# Antibody variants against Staphylothermus marinus riboflavin kinase

A lysine, set on a helix just past a glycine-rich loop, is the landmark of this site on riboflavin kinase from Staphylothermus marinus. The binder is an antibody Fv. All structures and binding effects described here are inferred by computation, and none is measured.

Target sequence: MPIKLKGKIVSGLGVGAKYVQLYRGVFNKYLGIDPYPGTLNIDIGQDFFIYTKKLKAKIIPPPRKGLGCVLAYPGILMGIKIYVIKPCITNHGRNILEIISDKNLRKTLNLKDNDIVEIIIYDEEDYSYI

Starting design: VH: EVQLVQSGAEVKKPGESLKISCKGSGYTFTDYFIGWVRQMPGKGLEWMGDIHAEKNLITYSEKFKVQVTISADKSISTAYLQWSSLKASDTAMYYCARGEADDDYKYGETLDYWGQGTLVTVSS VL: DIVMTQTPLSLSVTPGQPASISCRSSQSVLYDDEDTYLHWYLQKPGQSPQLLIYKVSNRFSGVPDRFSGSGSGTDFTLKISRVEAEDVGVYYCSQSVQTPITFGQGTKVEIK

Predicted structure:
């Protein structure tokens, strides 16, 4: 059953481009996308863990020694295919979702900090039919 | 005031290990990269790699990735550059620098504040 | 790797006169048709490098307005409108559009 989340576009830590570039090969292999280097960050105002109990993530192994594995949740933002990504080992209290796509979402969708957006997150079963 | 303070000069022999430090103060350490730059005697600047301590995200220049280890301890706002086995060719000045990125869609970081440097001399 | 080429490698300037340093990158340092990640650093004798100009033309905090940067594509210039004794040192251009970050060979500026 898909989950709809509203959130506010925020700036993150400035690591998104380097992070996605480092993981590009494993994101391509395990998600089937060539990700644009960067992340869109969305503050949903609550812990995403509340929703992950209903979801199954794709597990992405680390691309090399010293890096962590990643959980990826398929979804849609304004008609564009996305993945919400999270470290496999993470603490509660995370309100910020990091989103990857094969597109620069800010540029493609003309998104700016403080814009409110809605994303749809599918479970593994629902994703296979879209 | 943003400051990066590096550990003192080192005189070592080939084959010895070494870990030098860079402590940041006057800013939120976990919001920025710390990069390492080598300057061989009489030569220019070479970027070795960087770390973002909050994400433990480490990037190496291909030239240096098997020669050094970059790490950080965010609890004491300190980044490290480490050799397991020094060579005479490692004799150089080593700078740390704070890196600021514009946002999460841009690769570019700017090295805005620099440490005082750590001179490493490796000779038999 | 992006190669940064500076000219001249050495420059001797009469105090109060202008100086100009050129930097050429082996490929574009424009990121996604938005920002150009071309920077200038000064390393004064016996000191650490310090940031002067970031993203082509922006002066870093505390940098005097006699320093200016310009350029686009692969060709960039640092100008000092009136060289002062405190401006001596080695000037480096640098790109950070991609890793590894790379620097030019340096231009030594001295007073004659």
């Amino acid at each position: 059953m898909p989950i709809k989340l509203k959130g506010k576009i925020v700036s993150g830590l400035g690591v998104g481009a380097k992070y996605v570039q480092l993981y590009r090969g494993v994101f391509n292999k395990y998600l089937g996308i060539d990700p644009y280097p960067g992340t869109l960050n969305i503050d949903i105002g609550q812990d995403f863990f509340i929703y992950t109990k209903k979801l199954k993530a794709k597990i992405i192994p680390p691309p090399r020694k010293g890096l962590g594995c990643v959980l990826a949740y398929p979804g849609i933002l304004m008609g564009i295919k996305i993945y919400v990504i999270k470290p496999c080992i993470t603490n509660h209290g995370r309100n910020i979702l990091e989103i990857i796509s094969d597109k620069n979402l800010r540029k493609t969708l003309n998104l700016k900090d403080n814009d409110i957006v809605e994303i749809i997150i599918y479970d593994e079963e629902d994703y296979s039919y879209i | 005031e943003v400051q990066l303070v590096q550990s003192g000069a080192e005189v070592k022999k080939p084959g010895e290990s070494l870990k030098i430090s860079c402590k940041g103060s006057g800013y939120t350490f976990t919001d920025y990269f710390i990069g390492w730059v080598r300057q061989m005697p009489g030569k220019g600047l070479e970027w070795m790699g960087d770390i973002h301590a909050e994400k433990n995200l480490i990037t190496y220049s291909e030239k240096f990735k098997v020669q050094v280890t970059i790490s950080a301890d965010k609890s004491i706002s300190t980044a490290y550059l480490q050799w397991s086995s020094l060579k005479a060719s490692d004799t150089a000045m080593y700078y740390c620098a704070r890196g600021e990125a514009d946002d999460d869609y841009k690769y570019g970081e700017t090295l805005d504040y620099w440490g005082q440097g750590t001179l490493v001399t490796v000779s038999s | 790797d992006i190669v940064m080429t500076q000219t001249p490698l050495s420059l001797s300037v009469t105090p109060g006169q202008p100086a100009s340093i050129s930097c050429r990158s082996s490929q574009s340092v424009l990121y996604d048709d938005e920002d150009t990640y071309l920077h200038w650093y000064l390393q004064k004798p016996g000191q650490s490098p310090q940031l002067l100009i970031y993203k082509v033309s922006n002066r870093f905090s505390g940098v005097p307005d006699r320093f200016s940067g310009s350029g686009s594509g692969t060709d960039f210039t640092l100008k000092i409108s009136r060289v002062e004794a405190e401006d001596v040192g080695v000037y480096y251009c640098s790109q950070s559009v991609q890793t590894p970050i790379t620097f030019g060979q340096g231009t030594k500026v001295e007073i004659k």

H: and L: mark the binder's heavy and light chains, and residues without a prefix belong to the target. Numbering runs sequentially along each chain rather than following an antibody scheme.

At the start, the lysine, K18, forms salt bridges with H:D50 and H:E109. CDR-H2 lies against L13 and V15 of the glycine-rich loop, CDR-H3 reaches both that loop and the stretch from Y36 to N41, and CDR-L1 meets Y36, N104 and K107. Each trial modifies the current lead, the best design so far, and is compared with it.

## 1. H:D31N + L:T99D

H:D31 in CDR-H1 only grazes L13, and L:T99 in CDR-L3 scarcely reaches K18. Once both changes are made, the binder is predicted to bind far more tightly, and this variant becomes the current lead.

H:N31 remains peripheral, but L:D99 forms a salt bridge with K18, and L:E34 gains one with K107. Added negative charge beside K18 is a plausible cause, although this trial cannot divide the credit between the changes.

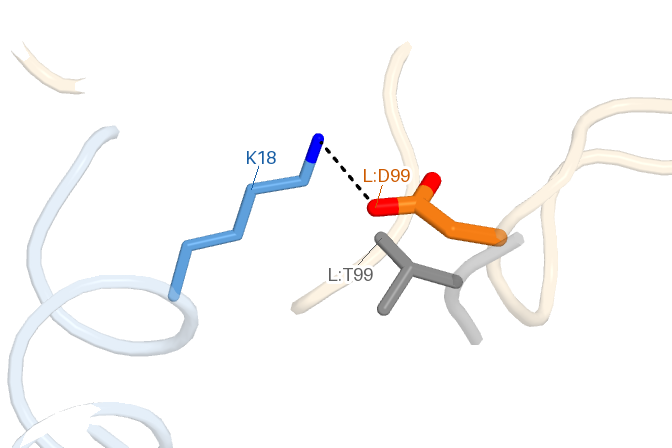
L:T99D beside K18, with the old side chain in gray, the new one in orange and the target in blue. Here and below, any dashes link polar atoms that lie close in one sampled model; only those that persist from model to model count as bonds in the text.

## 2. H:E54F

H:E54 in CDR-H2 rests against L13. With phenylalanine here, the binder is expected to bind about as strongly, and the current lead stays.

The ring also lies on L13, but H:H52 and H:K55 lose their packing against that leucine. The added hydrophobic surface may simply replace contact that its neighbors already supply.

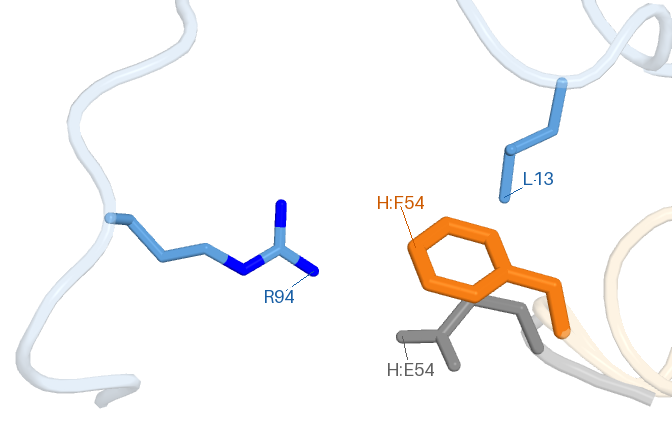
H:E54F with target residues L13 and R94.

## 3. H:H52Y

H:H52 in CDR-H2 touches L13 and V15 and hydrogen-bonds to the L13 backbone. The computed effect of tyrosine on binding is strongly detrimental, so histidine is kept.

H:Y52 retains only V15, while H:E54 and H:K55 also come away from the loop. The larger ring probably crowds this part of CDR-H2 off the target, and new hydrogen bonds elsewhere do not appear to compensate.

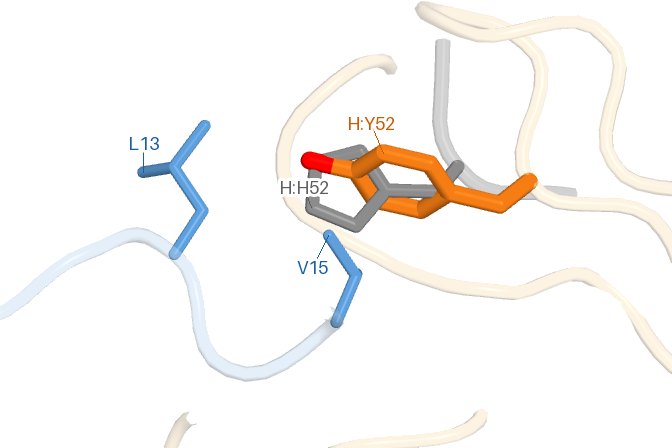
H:H52Y with target residues L13 and V15.

## 4. H:Y105I

H:Y105 in CDR-H3 nestles among Y36, G38, T39, L40, N104 and R106, hydrogen-bonding to the backbones of L40 and L105. For the binder carrying isoleucine, modelled association is heavily disfavored relative to the current lead, and the change is dropped.

The variant cannot be placed reliably on the target, so its contacts are unknown. A short, branched side chain presumably replaces neither the flat ring nor its hydroxyl.

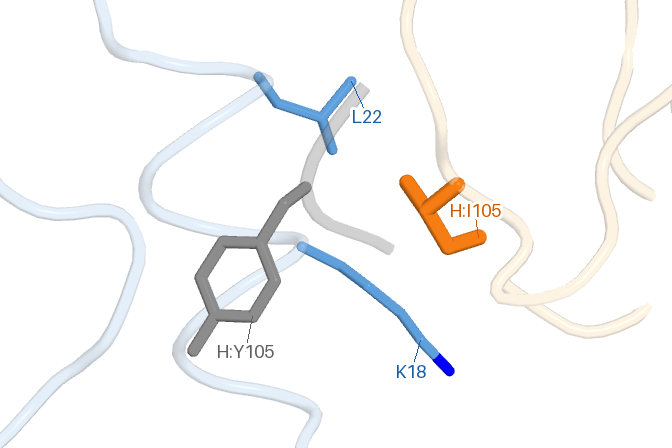
H:Y105I with K18 and L22, the previous binder superposed on the new pose.

## 5. L:D99Q

L:D99 holds a salt bridge with K18. For glutamine at this position, predicted binding is lower, and aspartate stays.

L:Q99 hardly contacts K18, and the bridge between L:E34 and K107 also disappears. An amide can hydrogen-bond but cannot balance a lysine's charge, which suggests that the carboxylate matters here.

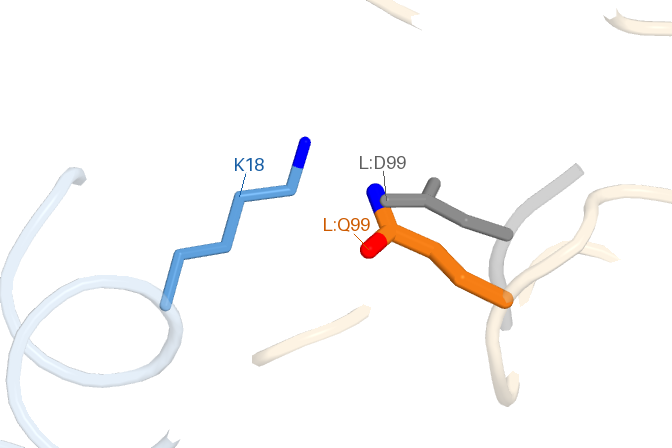
L:D99Q with target residue K18.

## 6. H:D104Y

H:D104 in CDR-H3 hydrogen-bonds to the backbones of G12, G14, V15 and G16 and to N41, while its own backbone pairs with those of A17 and T39. For the tyrosine variant, the computed strength of binding shrinks sharply, and the current lead is retained.

No dependable bound structure emerges. Glycine-rich loops often cradle an anion with their backbone NH groups, and a bulky neutral ring probably suits neither the space nor its polarity.

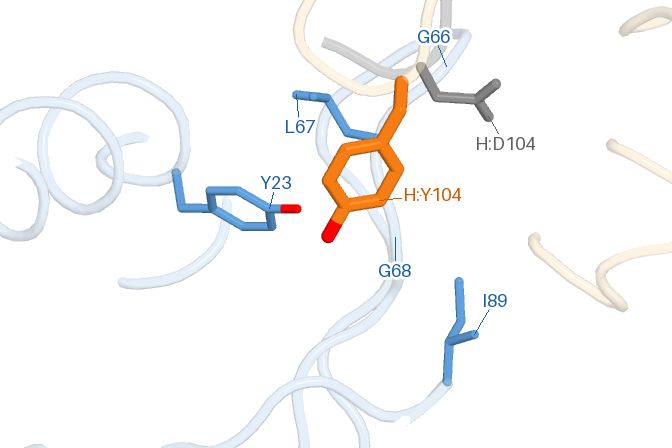
H:D104Y with Y23, G66, L67, G68 and I89, the previous binder superposed on the new pose.

## 7. H:F33L

H:F33 in CDR-H1 lies against V15 and K18. Once leucine takes its place, the binder is predicted to bind more tightly, and the change enters the current lead.

H:L33 touches V15 alone. H:L57 gains contact with V15 and the framework residue H:Y60 with R64, although H:H52 loses its hydrogen bond to L13 and H:K55 leaves V15. The smaller side chain may let the surrounding heavy chain settle more favorably.

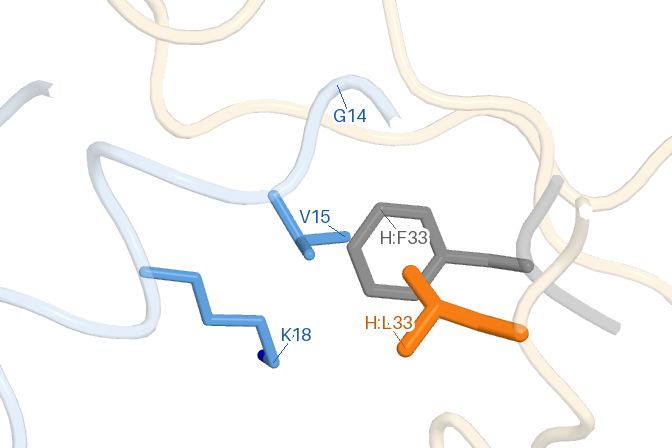
H:F33L with target residues G14, V15 and K18.

## 8. H:E54F

This change returns, now alongside H:L33, with H:E54 still resting on L13. The edited binder is expected to bind about as strongly as the current lead, so glutamate remains.

H:F54 reaches L13, N91 and H92, and its backbone hydrogen-bonds to N91. Meanwhile H:D104 loses its bond to N41 and H:Y105 its packing against L40, so gains at the edge may be offset in the center.

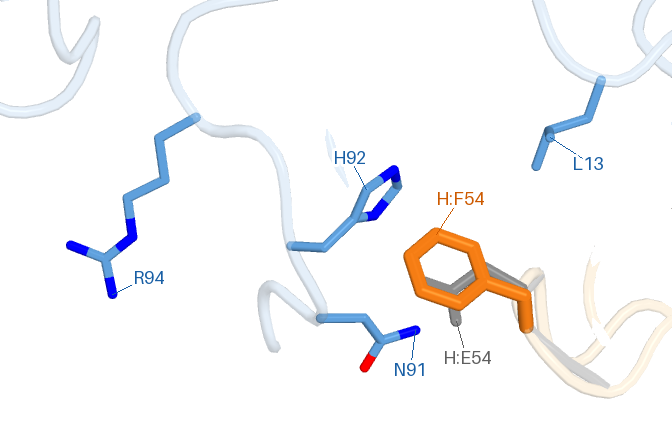
H:E54F with target residues L13, N91, H92 and R94.

## 9. H:Y107H

H:Y107 in CDR-H3 leans on the helix residues K18 and Q21. The modelled effect of histidine on binding is slightly favorable, and the variant becomes the current lead.

H:H107 preserves this packing and adds a hydrogen bond to Q21. Its compact ring seems to place a nitrogen within reach of the glutamine amide, which could explain the small gain.

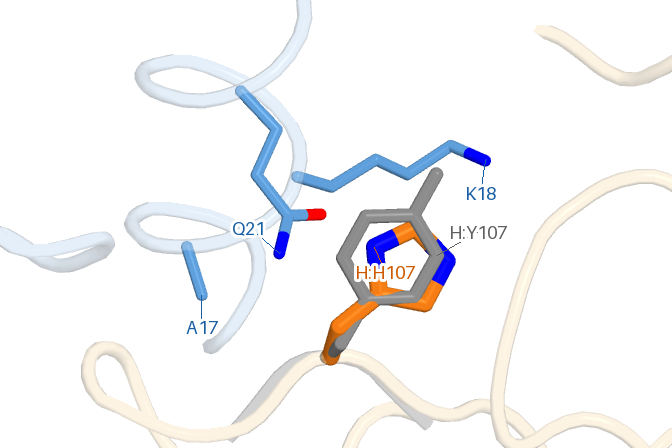
H:Y107H with target residues A17, K18 and Q21.

## 10. L:E34T

L:E34 in CDR-L1 forms a salt bridge with K107. For the binder carrying threonine, predicted association is on par with the current lead, which is left unchanged.

L:T34 makes no lasting target contact. Among other shifts, H:E54 pairs with R94 and H:N56 loses a hydrogen bond to G66. The missing salt bridge may be dispensable because L:D32 also pairs with K107.

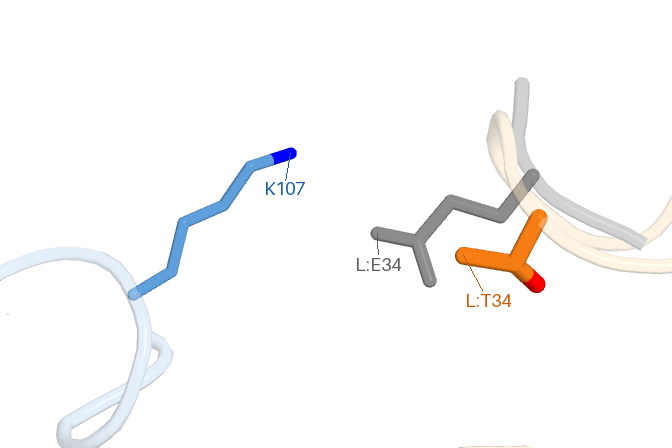
L:E34T with target residue K107.

## 11. H:D104L

H:D104 still sits in the glycine-rich loop, bonded to its backbone. For leucine at this position, computed binding is far lower, and the change is discarded.

The binder's placement becomes too uncertain to assign contacts. Leucine is much nearer to aspartate in shape than tyrosine is, so the two results together point to lost charge and hydrogen bonding rather than bulk alone.

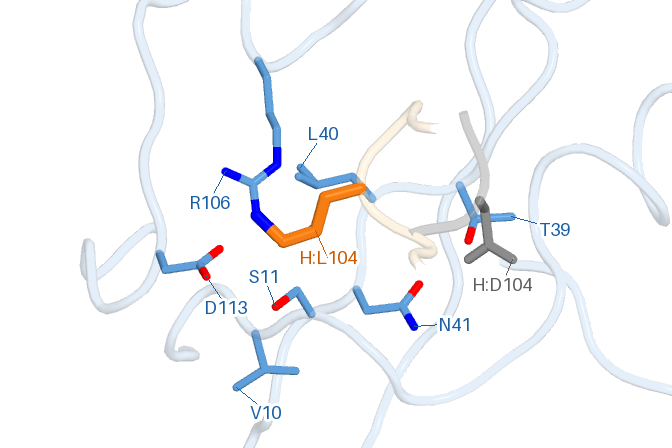
H:D104L with S11, T39, L40, N41 and R106, the previous binder superposed on the new pose.

## 12. H:T59G + H:Y105H

H:T59 in CDR-H2 only brushes K18 and R64, whereas H:Y105 contacts Y36, G38, T39, N104 and R106 and bonds to the L40 backbone. For the double variant, the expected strength of binding shrinks greatly, and neither change is kept.

No trustworthy pose is obtained. Loss of the tyrosine is the likelier cause, given trial 4, but glycine could also loosen CDR-H2, and the effects are not separated.

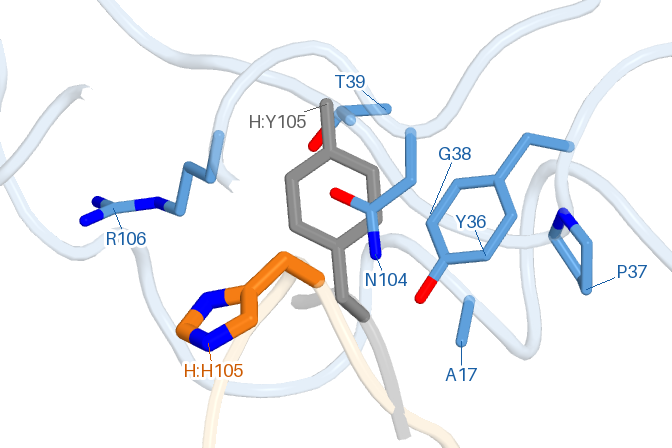
H:Y105H with target residues including Y36, G38, T39, N104 and R106.

## 13. H:L33F + H:N56G

H:L33 touches V15, and H:N56 in CDR-H2 hydrogen-bonds to the G66 backbone. Once both are replaced, the binder is predicted to bind far more loosely, so the current lead stands.

H:F33 regains K18 and H:H52 its bond to L13, but H:G56 has no stable contact, H:L57 leaves V15 and Y19, and H:I58 loses its backbone bond to R64. Reversing trial 7 probably explains part of the loss, and a more flexible CDR-H2 may add to it.

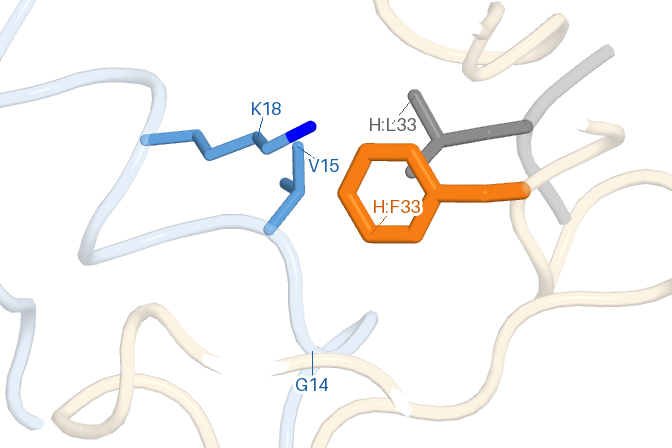
H:L33F with target residues G14, V15 and K18.

## 14. L:D32W

L:D32 in CDR-L1 hydrogen-bonds to Y36 and forms a salt bridge with K107. With tryptophan here, the binder is expected to bind much less strongly, and aspartate is retained.

The complex cannot be modelled with confidence. The large indole offers no charge to K107 and may not fit beside Y36.

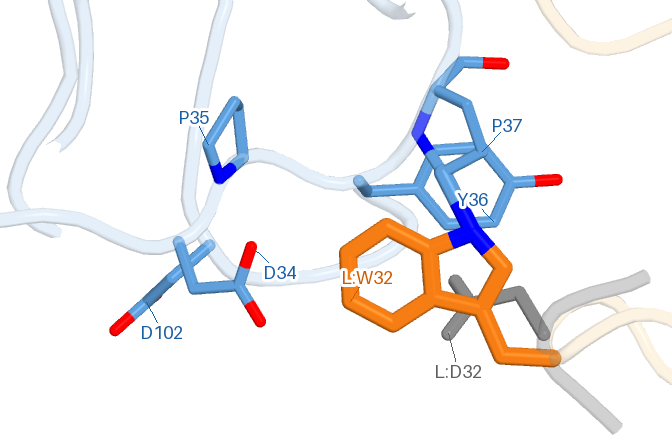
L:D32W with D34, P35, Y36, P37 and D102, the previous binder superposed on the new pose.

## 15. L:D99N

L:D99 remains paired with K18. The computed effect of asparagine on binding is strongly detrimental, and the change is not carried forward.

L:N99 makes only glancing contact with K18. H:D50 loses its own bridge to that lysine, and the CDR-H2 bonds to G66 and R64 disappear. Asparagine nearly matches aspartate in size, so charge is again the likely factor, and these wider losses may explain why it fares worse than glutamine.

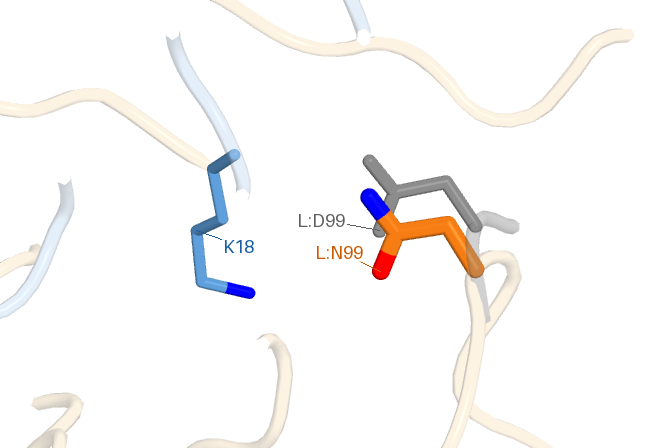
L:D99N with target residue K18.

## The final design and what the target wants

The best design overall is that of trial 9, carrying H:D31N + H:F33L + H:Y107H + L:T99D. It is predicted to bind far better than the start, and its interface is modelled with confidence.

Final design: VH: EVQLVQSGAEVKKPGESLKISCKGSGYTFTNYLIGWVRQMPGKGLEWMGDIHAEKNLITYSEKFKVQVTISADKSISTAYLQWSSLKASDTAMYYCARGEADDDYKHGETLDYWGQGTLVTVSS VL: DIVMTQTPLSLSVTPGQPASISCRSSQSVLYDDEDTYLHWYLQKPGQSPQLLIYKVSNRFSGVPDRFSGSGSGTDFTLKISRVEAEDVGVYYCSQSVQDPITFGQGTKVEIK

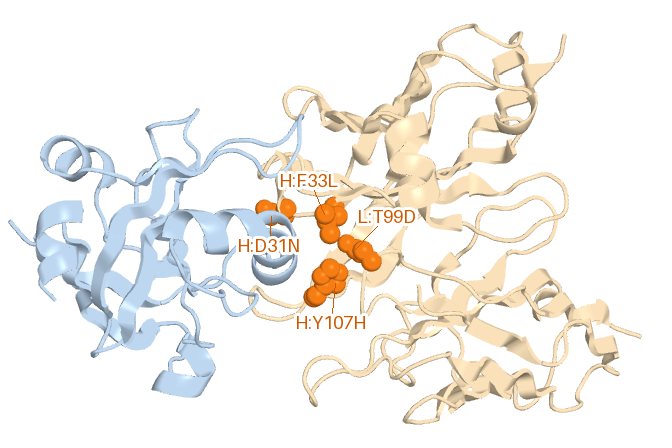
The final complex, with the target in pale blue, the binder in pale orange and side chains that differ from the start as orange spheres.

The predictions favor aspartates at H:104 in the glycine-rich loop, at L:99 beside K18, and at L:32 by Y36 and K107, together with tyrosine at H:105 against the Y36 to L40 stretch. Around these anchors they favor moderate size: histidine over tyrosine at H:52, leucine over phenylalanine at H:33 and, slightly, histidine over tyrosine at H:107. H:54 and L:34 tolerate the replacements tried, so a contact gained or lost there need not alter predicted affinity. The changes to avoid are those that neutralize the anchoring aspartates, shrink H:Y105, or crowd L13 and V15 with larger rings at H:33 and H:52.